User: The target is a CARDB domain-containing protein from a Syntrophomonadaceae bacterium.

Target sequence: MAKLFTTGPVENGVSNPALSVMVKVLNNSSTNNLTATITLYSIDGSKSEVSRETLTVSPLSADFKSFEVDLLREYEVQIQVDREEAALVSVWGLDADANLIAAQRFASSELKDYYMPFAKIRKINFSRSKKKKKGR

Starting minibinder: HESPAAKRHRINLTVVNRYINAIDEYEGVSLDEVRRYGDELLSGDLSLGDFLEHAWDLLREAREAARAAAAQ

The two are predicted to dock like this:
């Protein structure tokens, strides 16, 4: 059973909007790799998967993945880890100047965590439909 | 090294182009409004936050219009 961390729904505020989100993963194991699966969801009335990335972090090391969120008015970041006892995760919203946005900063203790199987959520890319434009 | 003002303009241009491209993926949807708001952002008449407010709504509308048209 994998442990899952989530920001919950995050409003991308107009007064200081995030252009990107950086998800940081620290592996506190001295011996084992840590694999994190990071999923970005768009929330526009319903939840849709936008992007999914896998990150393998060496013992006693940290790494990160960045996601563009400028197309998202509301988003959620979920981080699922295969080795919960070693995993420390954080999520950081960054504005146009790459400055931290206080309202979109989630330290490890601020992320909701729980155990569950992966739920099947329909993959819908509202911002990158493969349907070709006809006409203008 | 790029000045802060030039960096902000480049970032704003990148954001505008990403929205134009995203809306352009939907069949039968005009780009006139997103281009107008983009011009206002790049000219300094509109803040980035206000641009994003409009652009988010325009993208949602484009998806709805394209979906409704495709349902025929």
């Amino acid at each position: 059973m994998a442990k899952l961390f989530t920001t919950g729904p995050v409003e991308n505020g107009v007064s200081n909007p995030a252009l990107s989100v950086m998800v940081k993963v620290l592996n506190n194991s001295s011996t084992n790799n840590l694999t994190a699966t990071i999923t970005l969801y768009s929330i526009d009335g319903s939840k849709s998967e936008v992007s999914r990335e896998t990150l393998t972090v060496s013992p006693l090391s940290a790494d990160f993945k960045s996601f563009e969120v400028d197309l998202l008015r509301e988003y959620e970041v979920q981080i699922q880890v295969d080795r919960e006892e070693a995993a420390l995760v954080s999520v950081w919203g960054l504005d146009a100047d790459a400055n931290l946005i206080a309202a979109q900063r989630f330290a490890s203790s601020e992320l909701k965590d729980y155990y569950m199987p992966f739920a099947k959520i329909r993959k819908i890319n509202f911002s990158r439909s493969k349907k070709k434009k006809k006409g203008r | 090294h790029e000045s802060p003002a030039a960096k902000r303009h480049r970032i704003n241009l990148t954001v505008v182009n990403r929205y134009i491209n995203a809306i352009d993926e939907y069949e039968g949807v005009s780009l006139d409004e997103v281009r107008r708001y983009g011009d206002e952002l790049l000219s300094g008449d509109l803040s980035l936050g206000d641009f994003l407010e409009h652009a988010w709504d325009l993208l949602r509308e484009a998806r709805e219009a394209a979906r409704a048209a495709a349902a025929q």

Expert: All structures and binding changes discussed here are computational predictions, not experimental observations.

User: The first candidate swaps the binder's E to L at position 25, E to M at 27 and G to I at 49. What happens?

Expert: Binder E25 grazes target S129, E27 has no stable contact, and G49 grazes target V14 and P17. Predicted binding is weaker, so the starting design remains the current lead. No reliable pose emerges to show which swap is responsible.

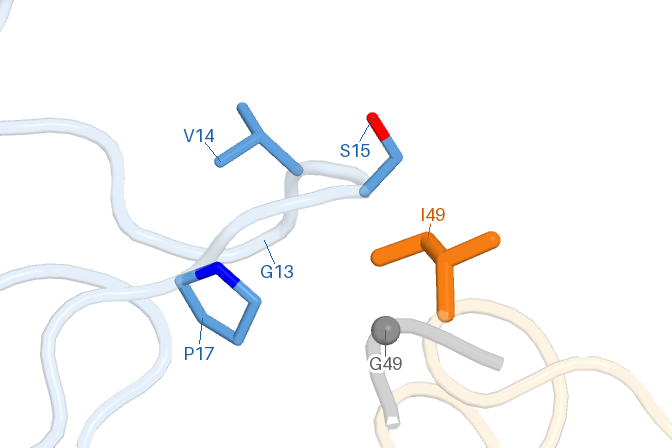
G to I at position 49 near target V14, S15 and P17, with the old residue gray, the new orange and the target's residues blue. Here and below, any dashes link polar atoms that lie close in one sampled model; the text counts only contacts that most of the models share.

User: What about Y to F at position 19?

Expert: Binder Y19 rests against target D70 and L71 and hydrogen-bonds to the D70 backbone. The candidate is predicted to bind far more tightly and becomes the current lead. F19 keeps both packing partners without the hydrogen bond, and the binder repositions. Perhaps burying the hydroxyl costs more than its bond repays.

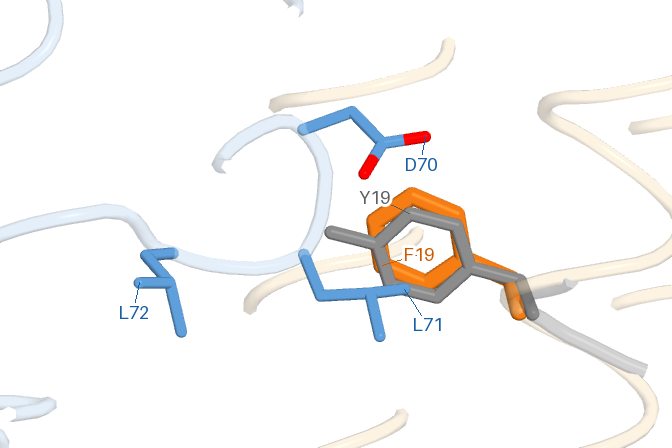
Y to F at position 19 beside target D70, L71 and L72.

User: And D to G at position 24, Y to H at 26 and E to D at 27?

Expert: Of these, only D24 engages the target, through a salt bridge to K134. The swaps are predicted to be harmless, and the lead stays. None of the replacements holds a contact, suggesting that bridge is dispensable.

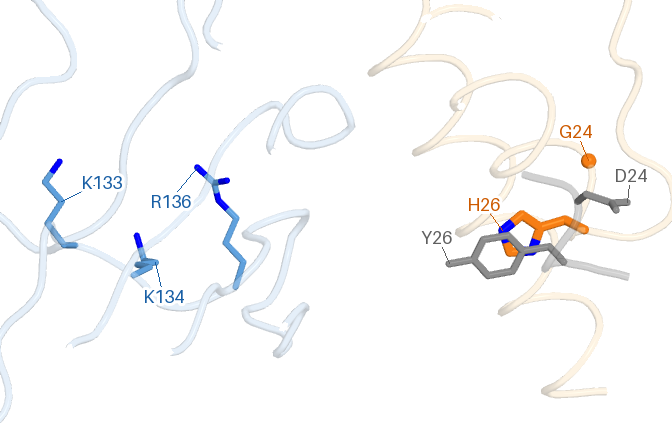
D to G at position 24 and Y to H at 26, with target K133, K134 and R136.

User: How do W to G at position 56 and R to K at 60 fare?

Expert: Binder W56 nestles among target N12, V14, L71, L72 and R73 and hydrogen-bonds to the D70 backbone. Binder R60 meets target D44, near the like-charged R73. Predicted affinity decreases sharply, and no dependable pose remains. Losing the broad indole ring probably matters more than the conservative swap, though neither is tested alone.

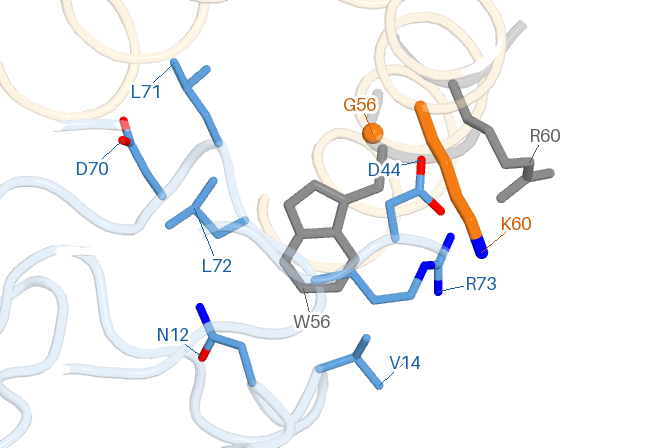
W to G at position 56 and R to K at 60, overlaid on the earlier pose, with target N12, D44 and D70 to R73.

User: What of F to W at position 19 with E to L at 25?

Expert: Binder F19 lies against target D70 and L71, while E25 has no regular partner. This candidate comes out far behind in the prediction. Its placement is uncertain. Tryptophan may be too bulky here, but L25 also appears in the weaker first candidate and could contribute.

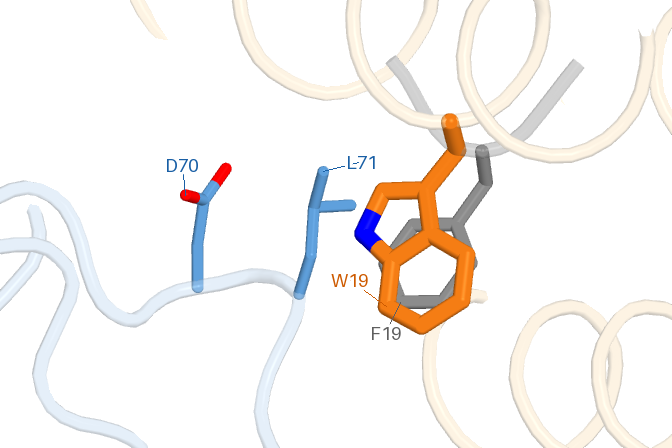
F to W at position 19 beside target D70 and L71.

User: And E to I at position 27 with L to K at 48?

Expert: Binder E27 makes no lasting contact, while L48 leans on target L19. Predicted binding is much weaker. I27 brushes target K132, K48 only skims target L19 and A96, and the binder shifts, losing its R8 salt bridge to target D97. A charged lysine is probably a poor partner for the target's leucine.

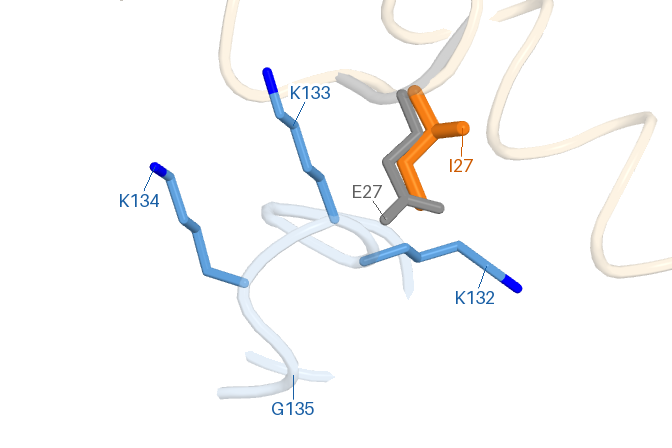
E to I at position 27 near target K132 to G135.

User: What about K to R at position 7, E to P at 27 and E to Q at 61?

Expert: None of the three consistently touches the target. Together the swaps are predicted to be helpful, and all enter the current lead. The pose adjusts, and only R7 reaches the target, lightly, at A96, D97 and A98. That may contribute, but the credit cannot be separated.

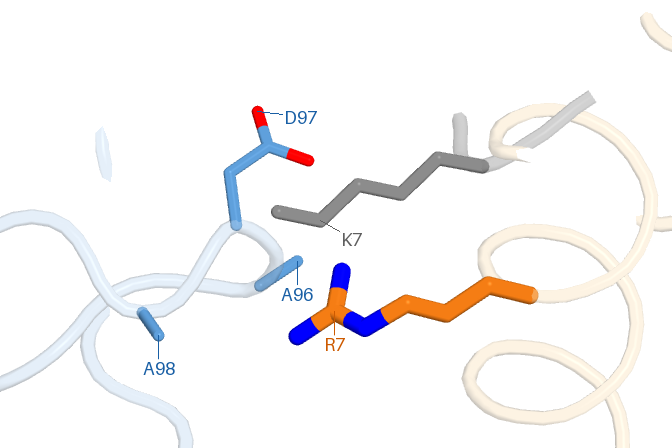
K to R at position 7 near target A96, D97 and A98.

User: And V to I at position 34?

Expert: V34, in the binder's second helix, has no target partner. Predicted affinity is essentially unchanged, so the lead keeps valine. I34 also stays off the interface.

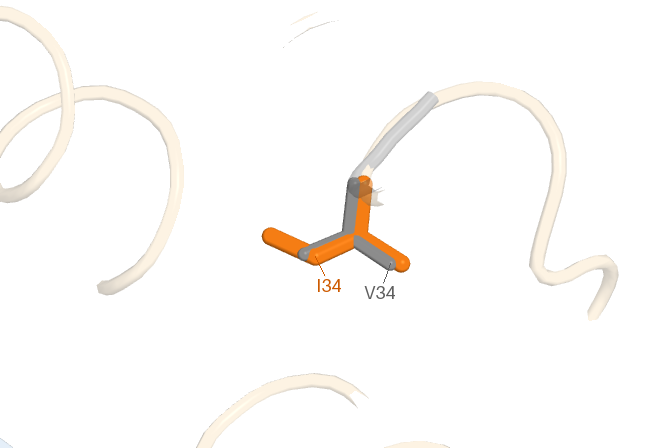
V to I at position 34, with no target residue close enough to draw.

User: How about D to N at position 57 with L to R at 59?

Expert: Binder D57 forms a salt bridge with target R73, and L59 grazes target L71. The pair is predicted to be harmful. N57 hydrogen-bonds to R73 instead, while R59 still grazes L71. Losing negative charge near that arginine is a plausible cause.

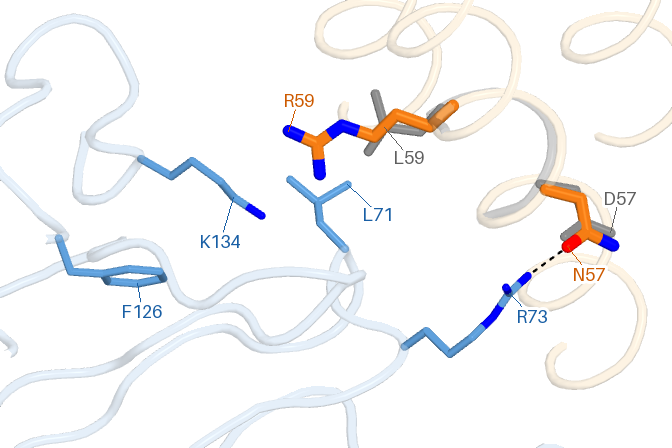
D to N at position 57 and L to R at 59, with target L71, R73, F126 and K134.

User: What does A to G at position 22 do?

Expert: Binder A22 sits against target L71. Predicted affinity decreases greatly. Glycine loses that contact, so the methyl group probably supplies useful packing, and glycine's flexibility may also loosen the first helix.

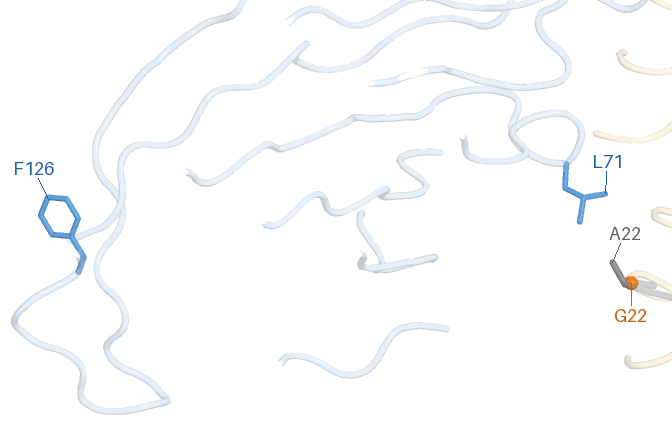
A to G at position 22 near target L71 and F126.

User: And V to I at position 34 with G to A at 49?

Expert: Binder V34 is off the interface, and G49 only brushes target V14 and P17. This candidate comes out ahead in the prediction, and both swaps join the current lead. A49 settles against target S15 and P17, binder W56 gains target G13, and binder E53 leaves target V14. Since I34 alone changes little, alanine likely deserves the credit, filling a small gap and steadying the third helix. The earlier isoleucine at 49 may be too large.

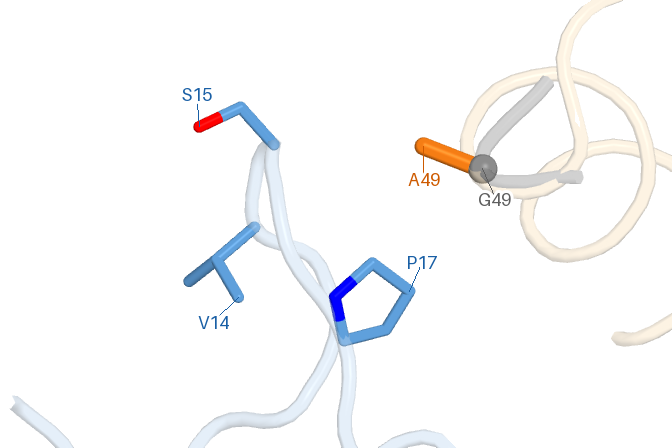
G to A at position 49 beside target V14, S15 and P17.

User: What about L to R at position 13 with I to V at 34?

Expert: Neither residue holds a target contact. Predicted binding is about the same, and the lead stands. Neither replacement gains a contact, which likely explains the tolerance.

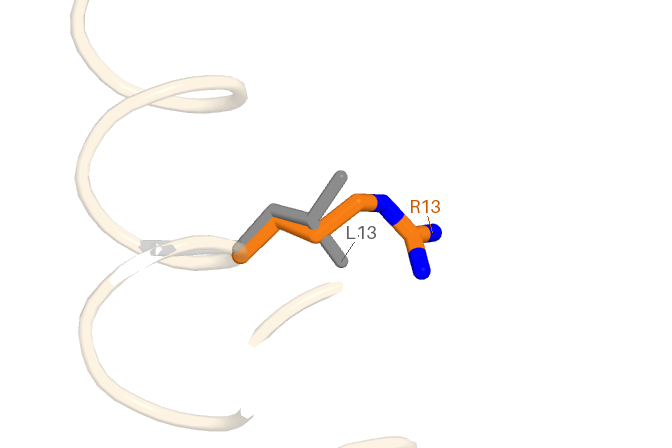
L to R at position 13, with the old binder overlaid on the new pose and no target residue near enough to draw.

User: And D to E at position 57 with L to R at 59?

Expert: Binder D57 still pairs with target R73, and L59 skims target L71. The swaps are predicted to be harmless, leaving the lead as it is. R59 skims L71 too, while E57 has no persistent contact. Compared with the earlier N57 candidate, this suggests negative charge matters more than the particular bridge, although the lead has changed in between.

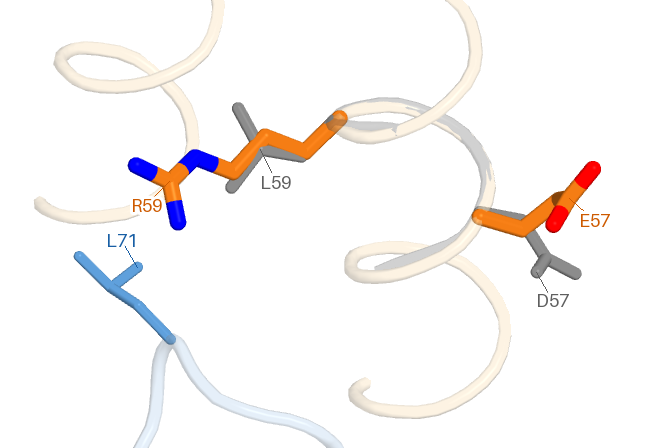
D to E at position 57 and L to R at 59 with target L71, the old binder overlaid on the new pose.

User: How do R to K at position 7, F to T at 19 and D to R at 45 fare?

Expert: Binder R7 now hydrogen-bonds to the target's A96 backbone and rests on D97. Binder F19 covers target D70 and L71, and D45, in a loop, has no partner. The candidate is predicted to bind more weakly. K7 merely brushes D97, T19 keeps only L71, and R45 adds no contact. Reduced packing at either 7 or 19 could explain it.

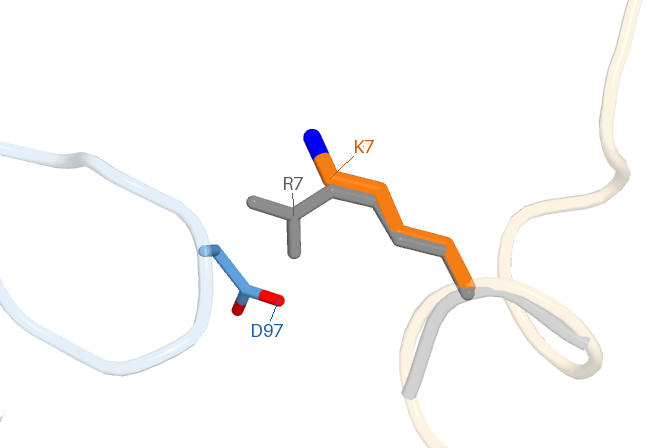
R to K at position 7 near target D97, the old binder overlaid on the new pose.

User: What of W to D at position 56 with L to F at 59?

Expert: Binder W56 contacts target N12, G13 and L71 to R73 and bonds to the D70 backbone, while binder L59 lightly meets L71. Predicted binding is far weaker. No trustworthy pose results, as with G56, which again points to the missing tryptophan without clearing F59.

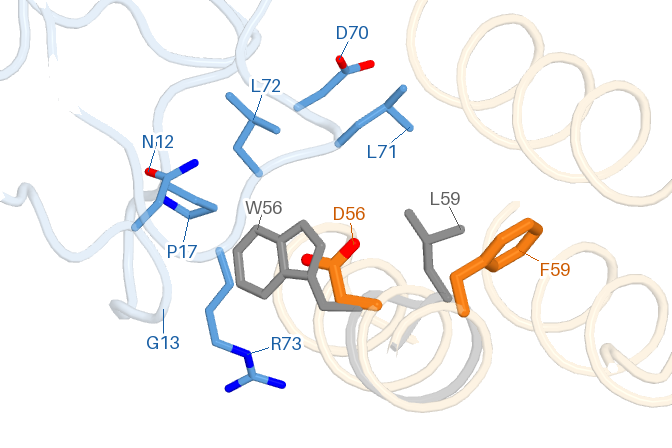
W to D at position 56 and L to F at 59, overlaid on the earlier pose, with target N12, G13 and D70 to R73.

User: And R to K at position 8 with L to A at 48?

Expert: Binder R8 lies on target A96 and forms a salt bridge with D97, while binder L48 meets target L19. The swaps are predicted to be very harmful. K8 only grazes D97, and A48 loses its contact. Binder V15 gains target D70, but R7 lets go of target A96 and D97, and A49 of target S15. Either swap could be loosening the surrounding interface.

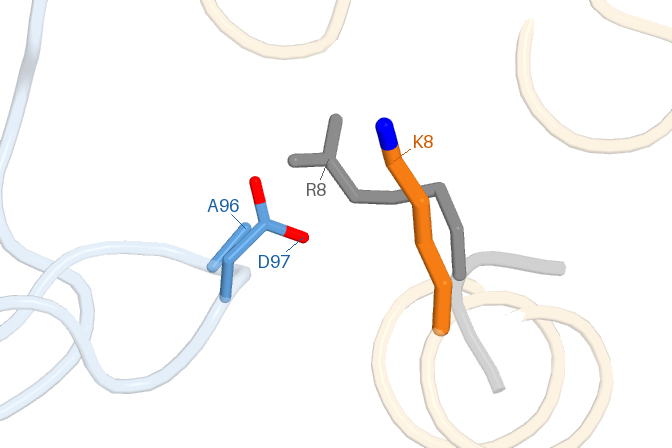
R to K at position 8 beside target A96 and D97.

User: Which design is best overall, and what does this target want?

Expert: The lead carrying R7, F19, P27, I34, A49 and Q61 is predicted to bind far more tightly than the start: HESPAARRHRINLTVVNRFINAIDEYPGVSLDEIRRYGDELLSGDLSLADFLEHAWDLLRQAREAARAAAAQ

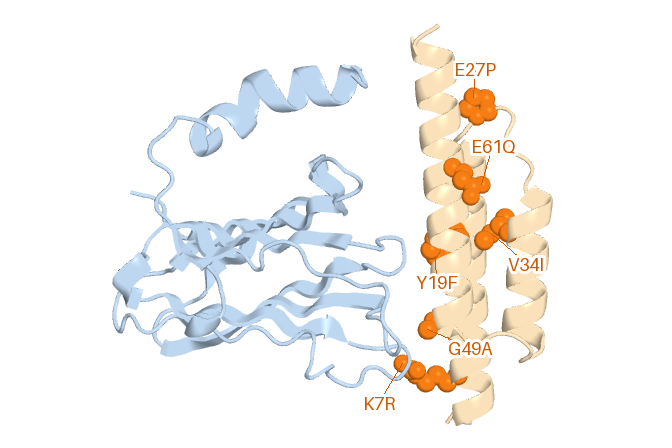
The whole final complex, with the target pale blue, the binder pale orange and side chains that differ from the start as orange spheres.

The predictions favor nonpolar packing around target L71, with the clearest evidence for binder F19 and A22. They also favor a small alanine at 49 against target S15 and P17. Combined swaps point to tryptophan at 56, leucine at 48 against target L19, arginines at 7 and 8 by target A96 and D97, and an acidic residue at 57 near target R73. Modelled salt bridges from binder R18 to target E68 and D70, and from binder R63 to target D44, remain untested by swaps.

Binder positions 13, 24, 26 and 34 appear tolerant. The predictions argue against tyrosine at 19 and glycine at 22 and, less directly, against tryptophan or threonine at 19, bulk at 49, lysine or alanine at 48, and removing W56.